Mutational analysis of a minibinder against an AA1-like domain-containing protein

The target was an AA1-like domain-containing protein from Mollisiaceae.

Target sequence: MRFSTISAIALPILSSFALADDTVTVSDLTVRNINSTIYSVSFSVANTTCSASQPTAVVVCGDSPYRFYIEENSLDSYNLTIYEQTGVAVGLYKEQEVSTICRAGPTGATDYVCQSFSNSTFTLTFDGQ

Starting binder sequence: MEEMLEYLRKAKKELDDYKSNGKKLKKGSYSFKHFVKMRFSEKEIEDGLKNGSQELKELYEQSKNIDKELRQ

Co-folded model of the target and the binder:
């Protein structure tokens, strides 16, 4: 009775309630880049606003379980890592390269405002990649 | 160093609780080592592992091993 017919229906399916692969939607990524340095960043993850000035480490998004890290690949490409902390030593993460389109910023020649393409949302799946 | 030891005590307890309750860490979970790096600099970690108390070193190694075990 540990066999597939009963277990597959009852317990693995209930455990599979988390099998919808933990996903989160990220939207409205905006990066202000001054002198090849991230001056500020903002975006929404699962209806939580994440933002920071000059982020050089992992940033906690308000009172939420979400954190992020962001690193520039180039002016128009950023590696965004989203964390969801569920405990002291347990949590989920996914790193995603995000392409942006940049426009001139308000303060000079090296000031750019870079936004994710088409003001689009994208989905992250916490799959260990 | 004292903050790192306090963190490691909490981390070990949480991982022990997972193991005791038959819980597994999900795919996409960030590792114990990643948690330590989110809180402490590379220099602090290196110093703790070389020069820290026996308790600190044991907690670090035990937590790392439990984390690995819980991931299969």
């Amino acid at each position: 009775m540990r066999f597939s017919t009963i277990s597959a229906i009852a317990l693995p399916i209930l455990s599979s309630f988390a099998l919808a692969d933990d996903t989160v939607t990220v939207s409205d990524l905006t990066v202000r880049n001054i002198n090849s340095t991230i001056y500020s960043v903002s975006f929404s993850v699962a209806n939580t606003t994440c933002s920071a000035s000059q982020p050089t480490a992992v940033v906690v998004c308000g009172d939420s379980p979400y954190r992020f890290y962001i690193e520039e690949n180039s002016l128009d490409s950023y590696n965004l890592t989203i964390y969801e902390q569920t405990g002291v030593a347990v949590g989920l993460y996914k790193e995603q390269e995000v392409s942006t389109i940049c426009r001139a910023g308000p303060t000079g020649a090296t000031d750019y405002v870079c936004q994710s393409f088409s003001n689009s949302t994208f989905t992250l799946t916490f799959d260990g990649q | 160093m004292e903050e790192m030891l306090e963190y490691l005590r909490k981390a070990k307890k949480e991982l022990d609780d997972y193991k005791s309750n038959g819980k597994k860490l999900k795919k996409g979970s960030y590792s114990f080592k990643h948690f330590v790096k989110m809180r402490f600099s590379e220099k602090e970690i290196e110093d703790g592992l070389k020069n820290g108390s026996q308790e600190l070193k044991e907690l670090y190694e035990q937590s790392k091993n439990i984390d690995k075990e819980l991931r299969q």

All structures and effects on binding described here were computed, not measured, and are at best reasonable estimates.

The first trial introduced H34K into helix 2 of the starting binder, the initial reference. This design had no reliable pose on the target, so no partners could be assigned to H34 or any other residue. The change seemed to do nothing for predicted binding. The lysine variant was equally hard to place and was not kept.

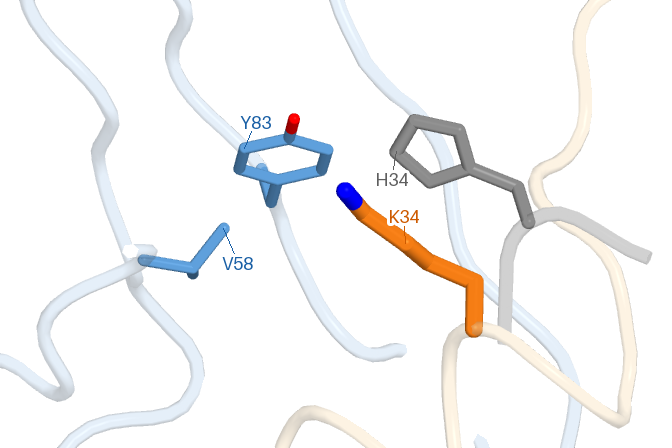
H34K near target V58 and Y83, with the old side chain in gray, the new one in orange and target residues in blue. Only one of the repeated predictions is pictured each time, with dashes for its possible hydrogen bonds; the text counts only contacts that most of the models share.

Trial 2 tested M38F, replacing a flexible methionine one turn further along helix 2. The predicted affinity of the variant came out even with the reference. Its pose remained uncertain, suggesting that an aromatic ring here was not enough to anchor the binder.

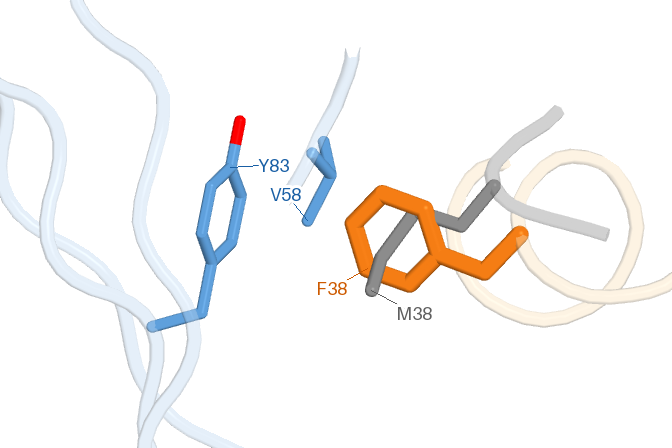
M38F with target V58 and Y83.

Trial 3 made S29R at a small, polar residue in the loop between helices 1 and 2. With this mutation, the binder was expected to track the reference closely. R29 lay against target L92, but the contact brought no evident benefit, and serine was retained.

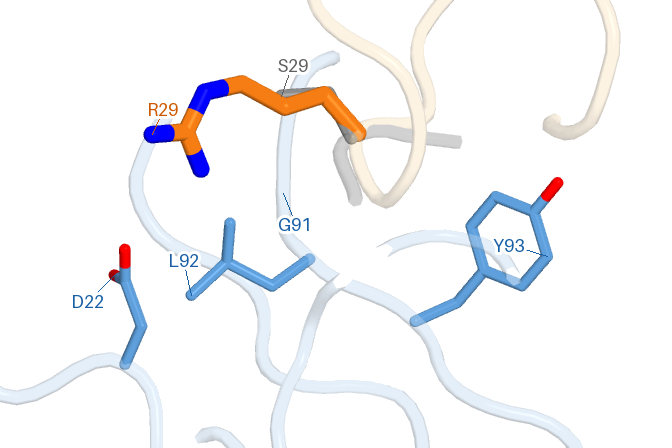
S29R with target D22, G91, L92 and Y93.

In trial 4, A11I enlarged an alanine in helix 1. The change seemed to hurt predicted binding. The variant had no dependable pose, so contacts could not explain the loss, although a β-branched residue is generally less favorable in a helix than alanine.

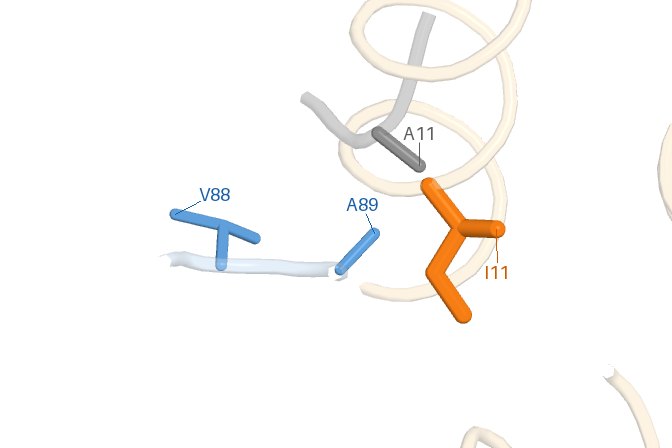
A11I with target V88 and A89.

Trial 5 tested E14N, exchanging a helix 1 glutamate for a shorter, neutral residue. The variant's computed affinity came out behind the reference. Its position on the target was again unresolved, leaving lost reach, lost charge and weaker helix formation all possible as causes.

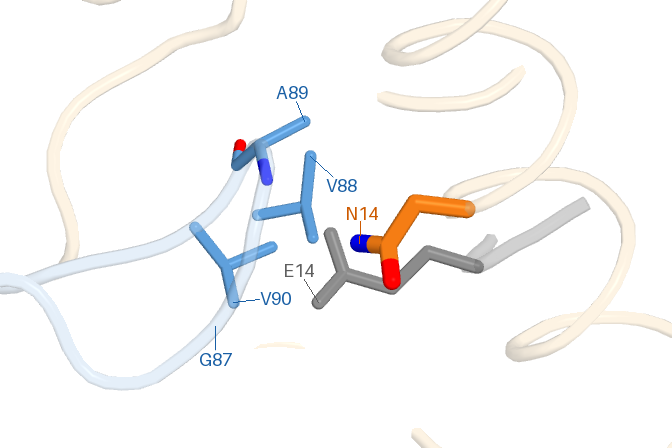
E14N with target G87, V88, A89 and V90.

Trial 6 removed an aromatic ring from helix 1 through Y18Q. Carrying glutamine, the binder was predicted to underperform the reference. No trustworthy pose emerged, and it was unclear whether the ring had served the interface or the binder's own fold.

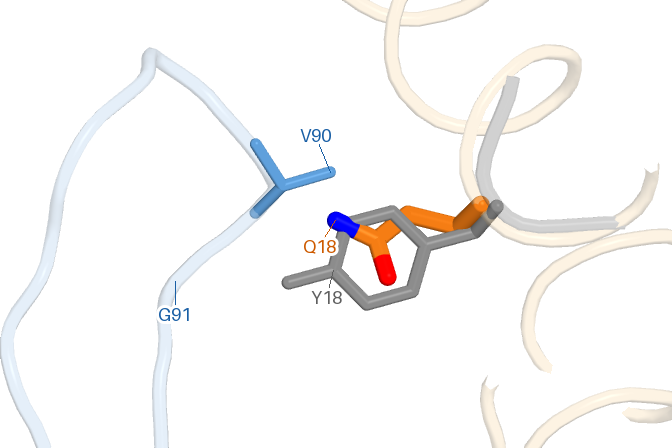
Y18Q with target V90 and G91, the old binder superposed on the new pose.

Trial 7 returned to the loop serine with S29Y. The change appeared to leave predicted binding where it was. Y29 rested against target V90, G91 and L92, but, as with arginine, reaching the target from this position did not translate into a gain. The starting design remained the reference.

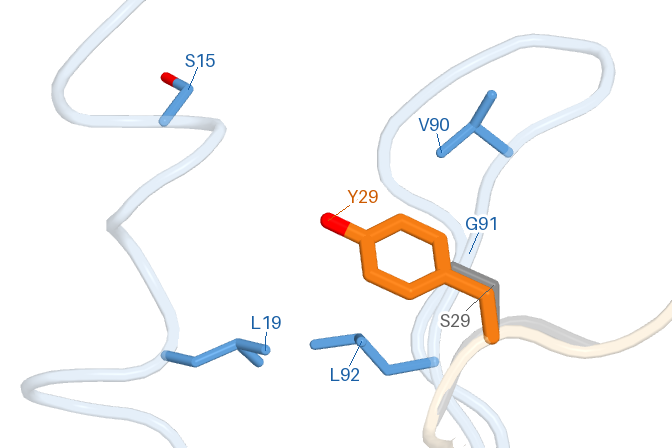
S29Y with target S15, L19, V90, G91 and L92.

Trial 8 introduced F35H at a helix 2 phenylalanine, which likewise had no assignable partners. The predicted affinity of the variant came out far ahead, and it became the reference. The binder now adopted a defined pose, with H35 packed against target A89 and V90 and hydrogen-bonded to the backbone of both. Histidine keeps a flat ring but adds polar nitrogens, which probably let it satisfy exposed backbone groups in this target loop as phenylalanine could not.

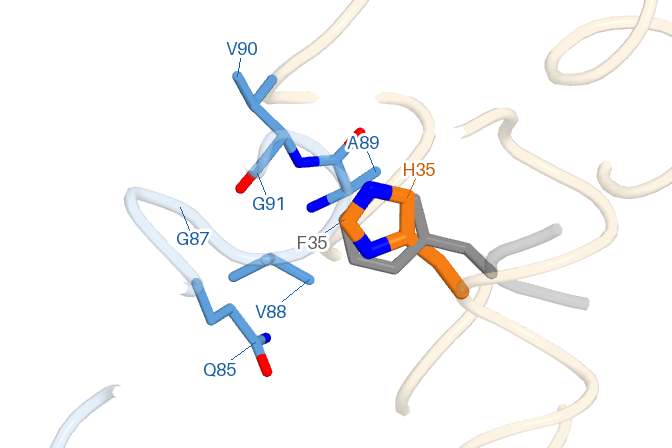
F35H with target Q85, G87, V88, A89, V90 and G91.

Trial 9 tested Y30K in the binder loop. Y30 lay against target strand residues Y83, G91, L92 and Y93 and made a main-chain hydrogen bond with G91. With lysine there, the binder was expected to fall far short of the reference. The defined pose was lost, suggesting that a flexible, charged side chain could not replace a broad ring on this largely nonpolar surface.

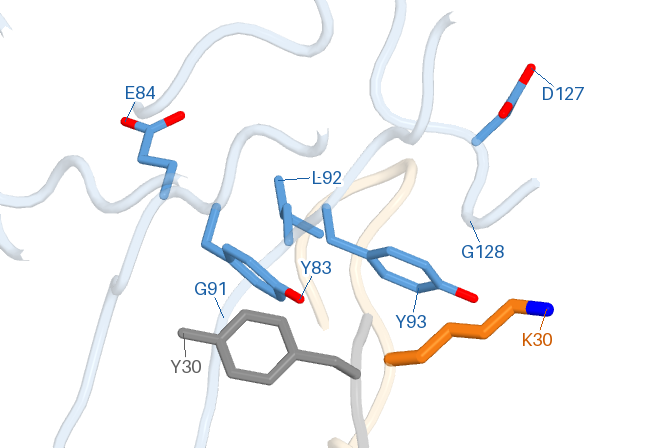
Y30K with target Y83, E84, G91, L92, Y93, D127 and G128, the variant superposed on the earlier design's pose.

Trial 10 repeated H34K, now in the F35H background, where H34 touched target Y83. The change seemed to help predicted binding and was carried forward. K34 also touched Y83, so the contacts alone did not account for the gain, though a lysine can lay its aliphatic stem and charged tip favorably over an aromatic ring. The contrast with trial 1 suggested that the mutation paid off only once the binder was anchored.

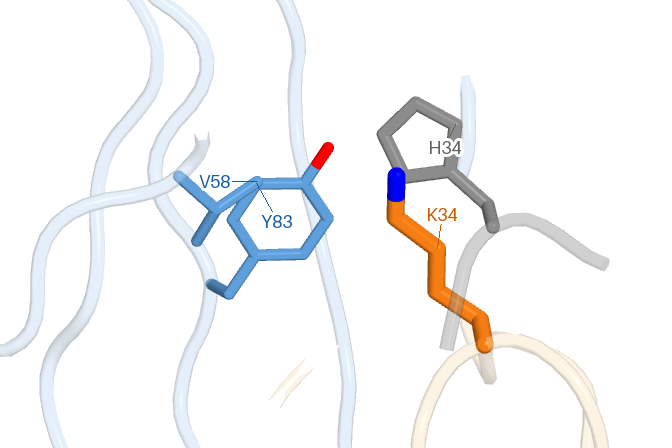
H34K with target V58 and Y83.

Trial 11 combined S29A+K33E. S29 only grazed target G91, L92 and Y93, and K33, in helix 2, made no persistent target contact. The computed affinity of the double mutant came out ahead, making it the new reference. Contacts at both positions were essentially unchanged. The benefit may have come through loop conformation, helix stability or overall charge, and it could not be assigned to either mutation.

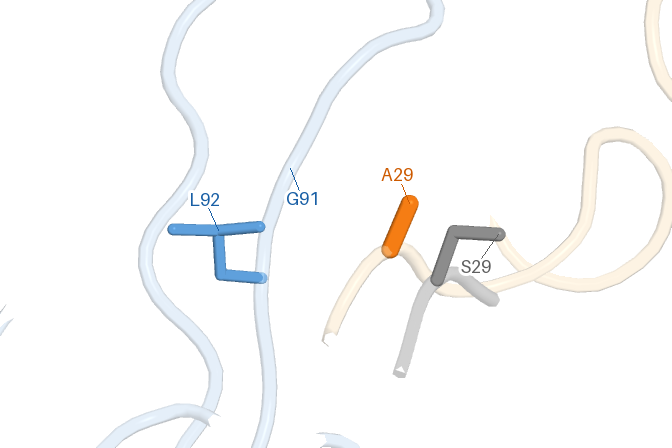
S29A with target G91 and L92.

Trial 12 paired Y30Q+R39Q. Y30 covered the patch from target Y83 and G91 to Y93, while R39, in helix 2, hydrogen-bonded to Q85 and the backbone of V88. With both mutations, the binder was predicted to underperform the reference by a wide margin. Q30 kept the main-chain bond to G91 and touched Y83 and Y93, but no longer packed against G91 or L92. Q39 lost both hydrogen bonds and only brushed target R67.

The rest of the interface shifted as well. H35 gained a bond to target Q85 and contact with G91, and M38 moved from V58 to R67, while binder L15 left A89 and K34 left Y83. The loss could have arisen from either mutation or from their combination.

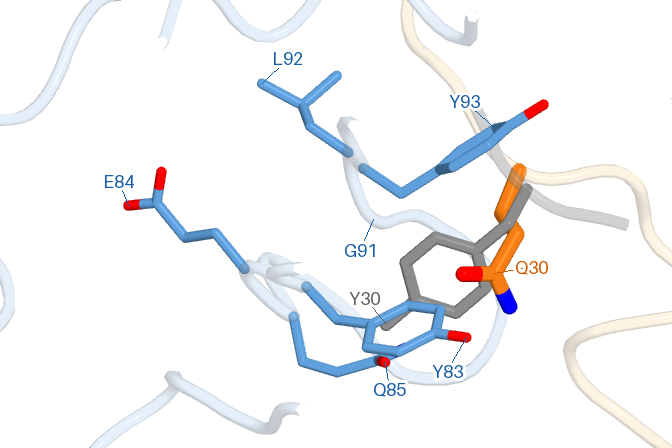
Y30Q with target Y83, E84, Q85, G91, L92 and Y93.

Trial 13 tested R39Q alone, at the arginine that bonded to target Q85 and V88. The change seemed to make little difference to predicted binding and was not adopted. Q39 made only marginal contact with Q85, and binder L15 again lost A89. These interactions therefore appeared dispensable, which pointed to Y30Q as the main liability in trial 12, in agreement with the Y30K result.

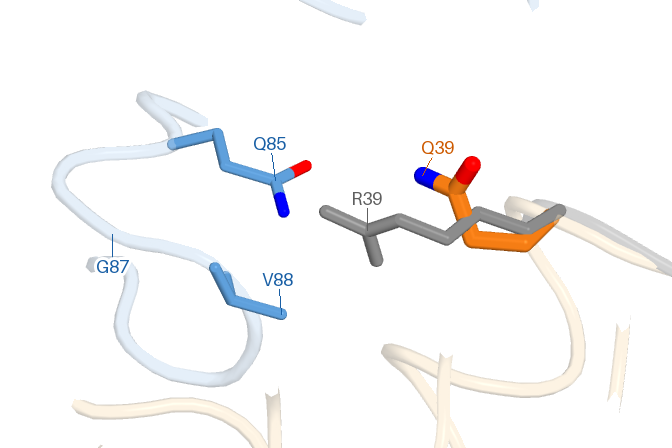
R39Q with target Q85, G87 and V88.

Trial 14 made A29V, where the alanine lightly touched target G91, L92 and Y93. The variant's predicted affinity came out far behind the reference. V29 packed against V90, but binder K26 lost contact with L92 and R39 lost both hydrogen bonds. Branching close to the backbone may have distorted the loop beside Y30. Size alone was a less certain explanation, since arginine and tyrosine had been neutral, albeit in the unanchored starting design.

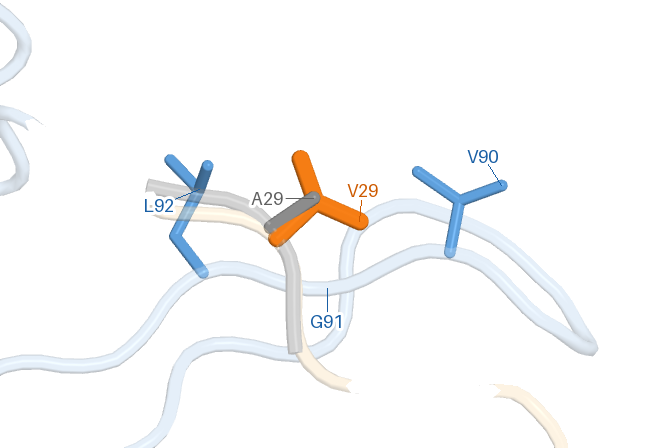
A29V with target V90, G91 and L92.

Trial 15 tested the reversion H35F. In the current reference, H35 packed against target A89 and V90 and hydrogen-bonded to the backbone of A89 and G91. With phenylalanine restored, the binder was expected to perform far worse. It could no longer be placed reliably, indicating that the mutations adopted since trial 8 did not compensate for the missing histidine.

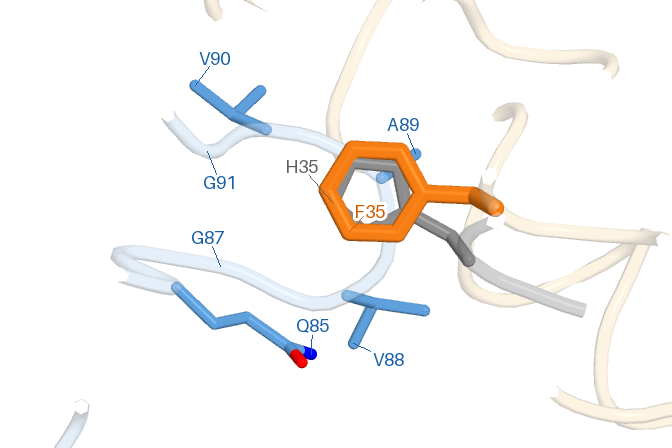
H35F with target Q85, G87, V88, A89, V90 and G91.

Trial 16 replaced the same backbone-bonding histidine through H35K. The change seemed to hurt predicted binding severely, and the pose again became indeterminate. Lysine can donate hydrogen bonds but has no ring, whereas phenylalanine has a ring but no polar atoms in its side chain. The site apparently needed both features in one compact group.

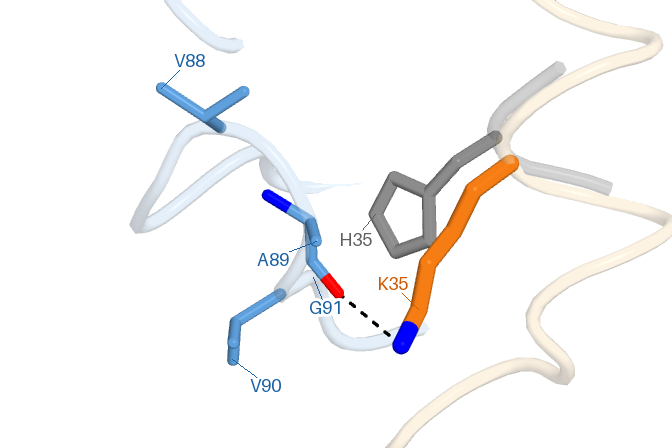
H35K with target V88, A89, V90 and G91.

Trial 17 introduced E14I. E14 lay along target G87, V88 and V90 and hydrogen-bonded to the backbone of V88 and A89. The computed affinity of the variant came out behind the reference. I14 made only slight contact with V88 and V90. Elsewhere in helix 1, Y7 lost its bond to the V88 backbone, K10 separated from V88 and L15 from A89. The glutamate probably held the helix against the loop by accepting bonds from backbone NH groups, which isoleucine cannot do and the shorter asparagine of trial 5 might not reach.

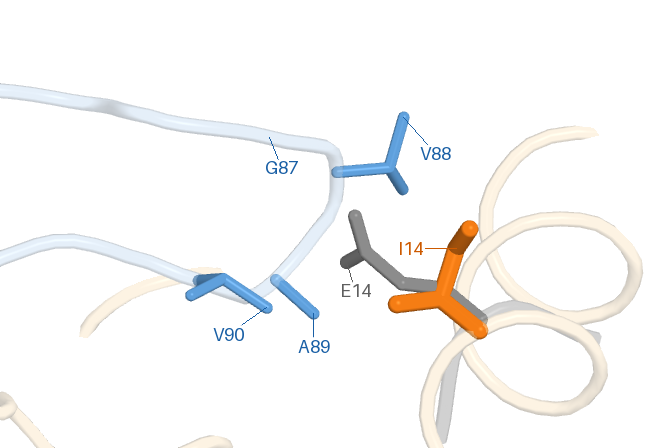
E14I with target G87, V88, A89 and V90.

Trial 18 combined A11V+K27Q. A11 just reached target V88 and A89, and K27, in the binder loop, skimmed the target's C-terminal D127, G128 and Q129. With this pair, the binder was predicted to fall well below the reference, by a large margin. V11 packed against V88 and A89, while Q27 remained peripheral. Y30 and H35 gained bonds to target Q85, but Y7 lost its bond to V88, H35 its bond to G91, and E14 its contact with V90. Crowding by valine would fit the earlier A11I result, although a contribution from K27Q could not be excluded.

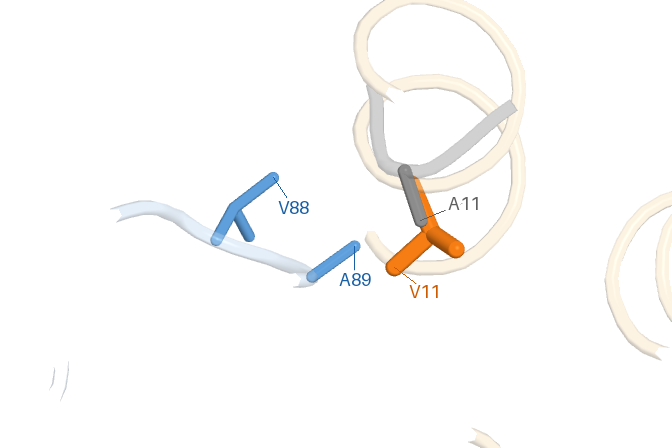
A11V with target V88 and A89.

The best design overall was that of trial 11, S29A+K33E+H34K+F35H. It had a well-defined modelled interface and was predicted to bind far better than the starting binder.

Final binder sequence: MEEMLEYLRKAKKELDDYKSNGKKLKKGAYSFEKHVKMRFSEKEIEDGLKNGSQELKELYEQSKNIDKELRQ

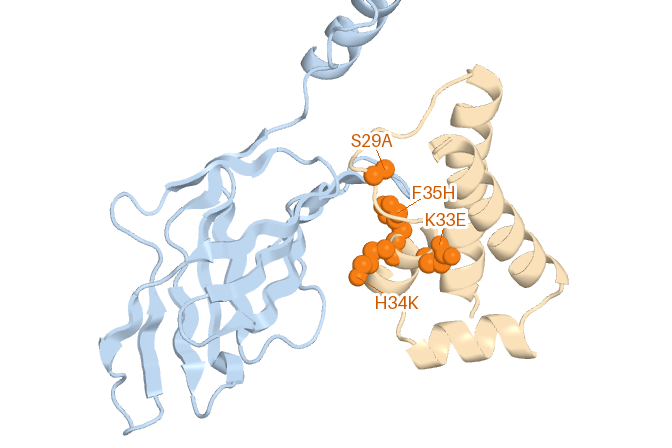
The final complex, with the target in pale blue, the binder in pale orange and side chains that differ from the start as orange spheres.

Overall, the predictions favored a binder that gripped the target's G87–V90 loop and the adjoining strand through their backbone while covering the nonpolar side chains nearby. The clearest preferences were for histidine at binder position 35, bonding to target A89 and G91, and tyrosine at position 30, spanning Y83 and G91–Y93. Glutamate was preferred at position 14, facing the V88 and A89 backbone, as were tyrosine at 18 beside V90 and lysine at 34 against Y83. Binder Y7, K10, L15 and L25 lined the target loop, and M38 covered V58 and Y83. A G28 main-chain bond to Y93 and a K26 salt bridge to D22 were also present but were not tested directly, and the hydrogen bonds of R39 appeared optional.

The predictions disfavored phenylalanine or lysine at position 35, loss of the ring at 30 or 18, and a shorter or nonpolar residue at 14. They also favored keeping positions 11 and 29 small and unbranched. Larger side chains there could add contacts, but none improved predicted binding.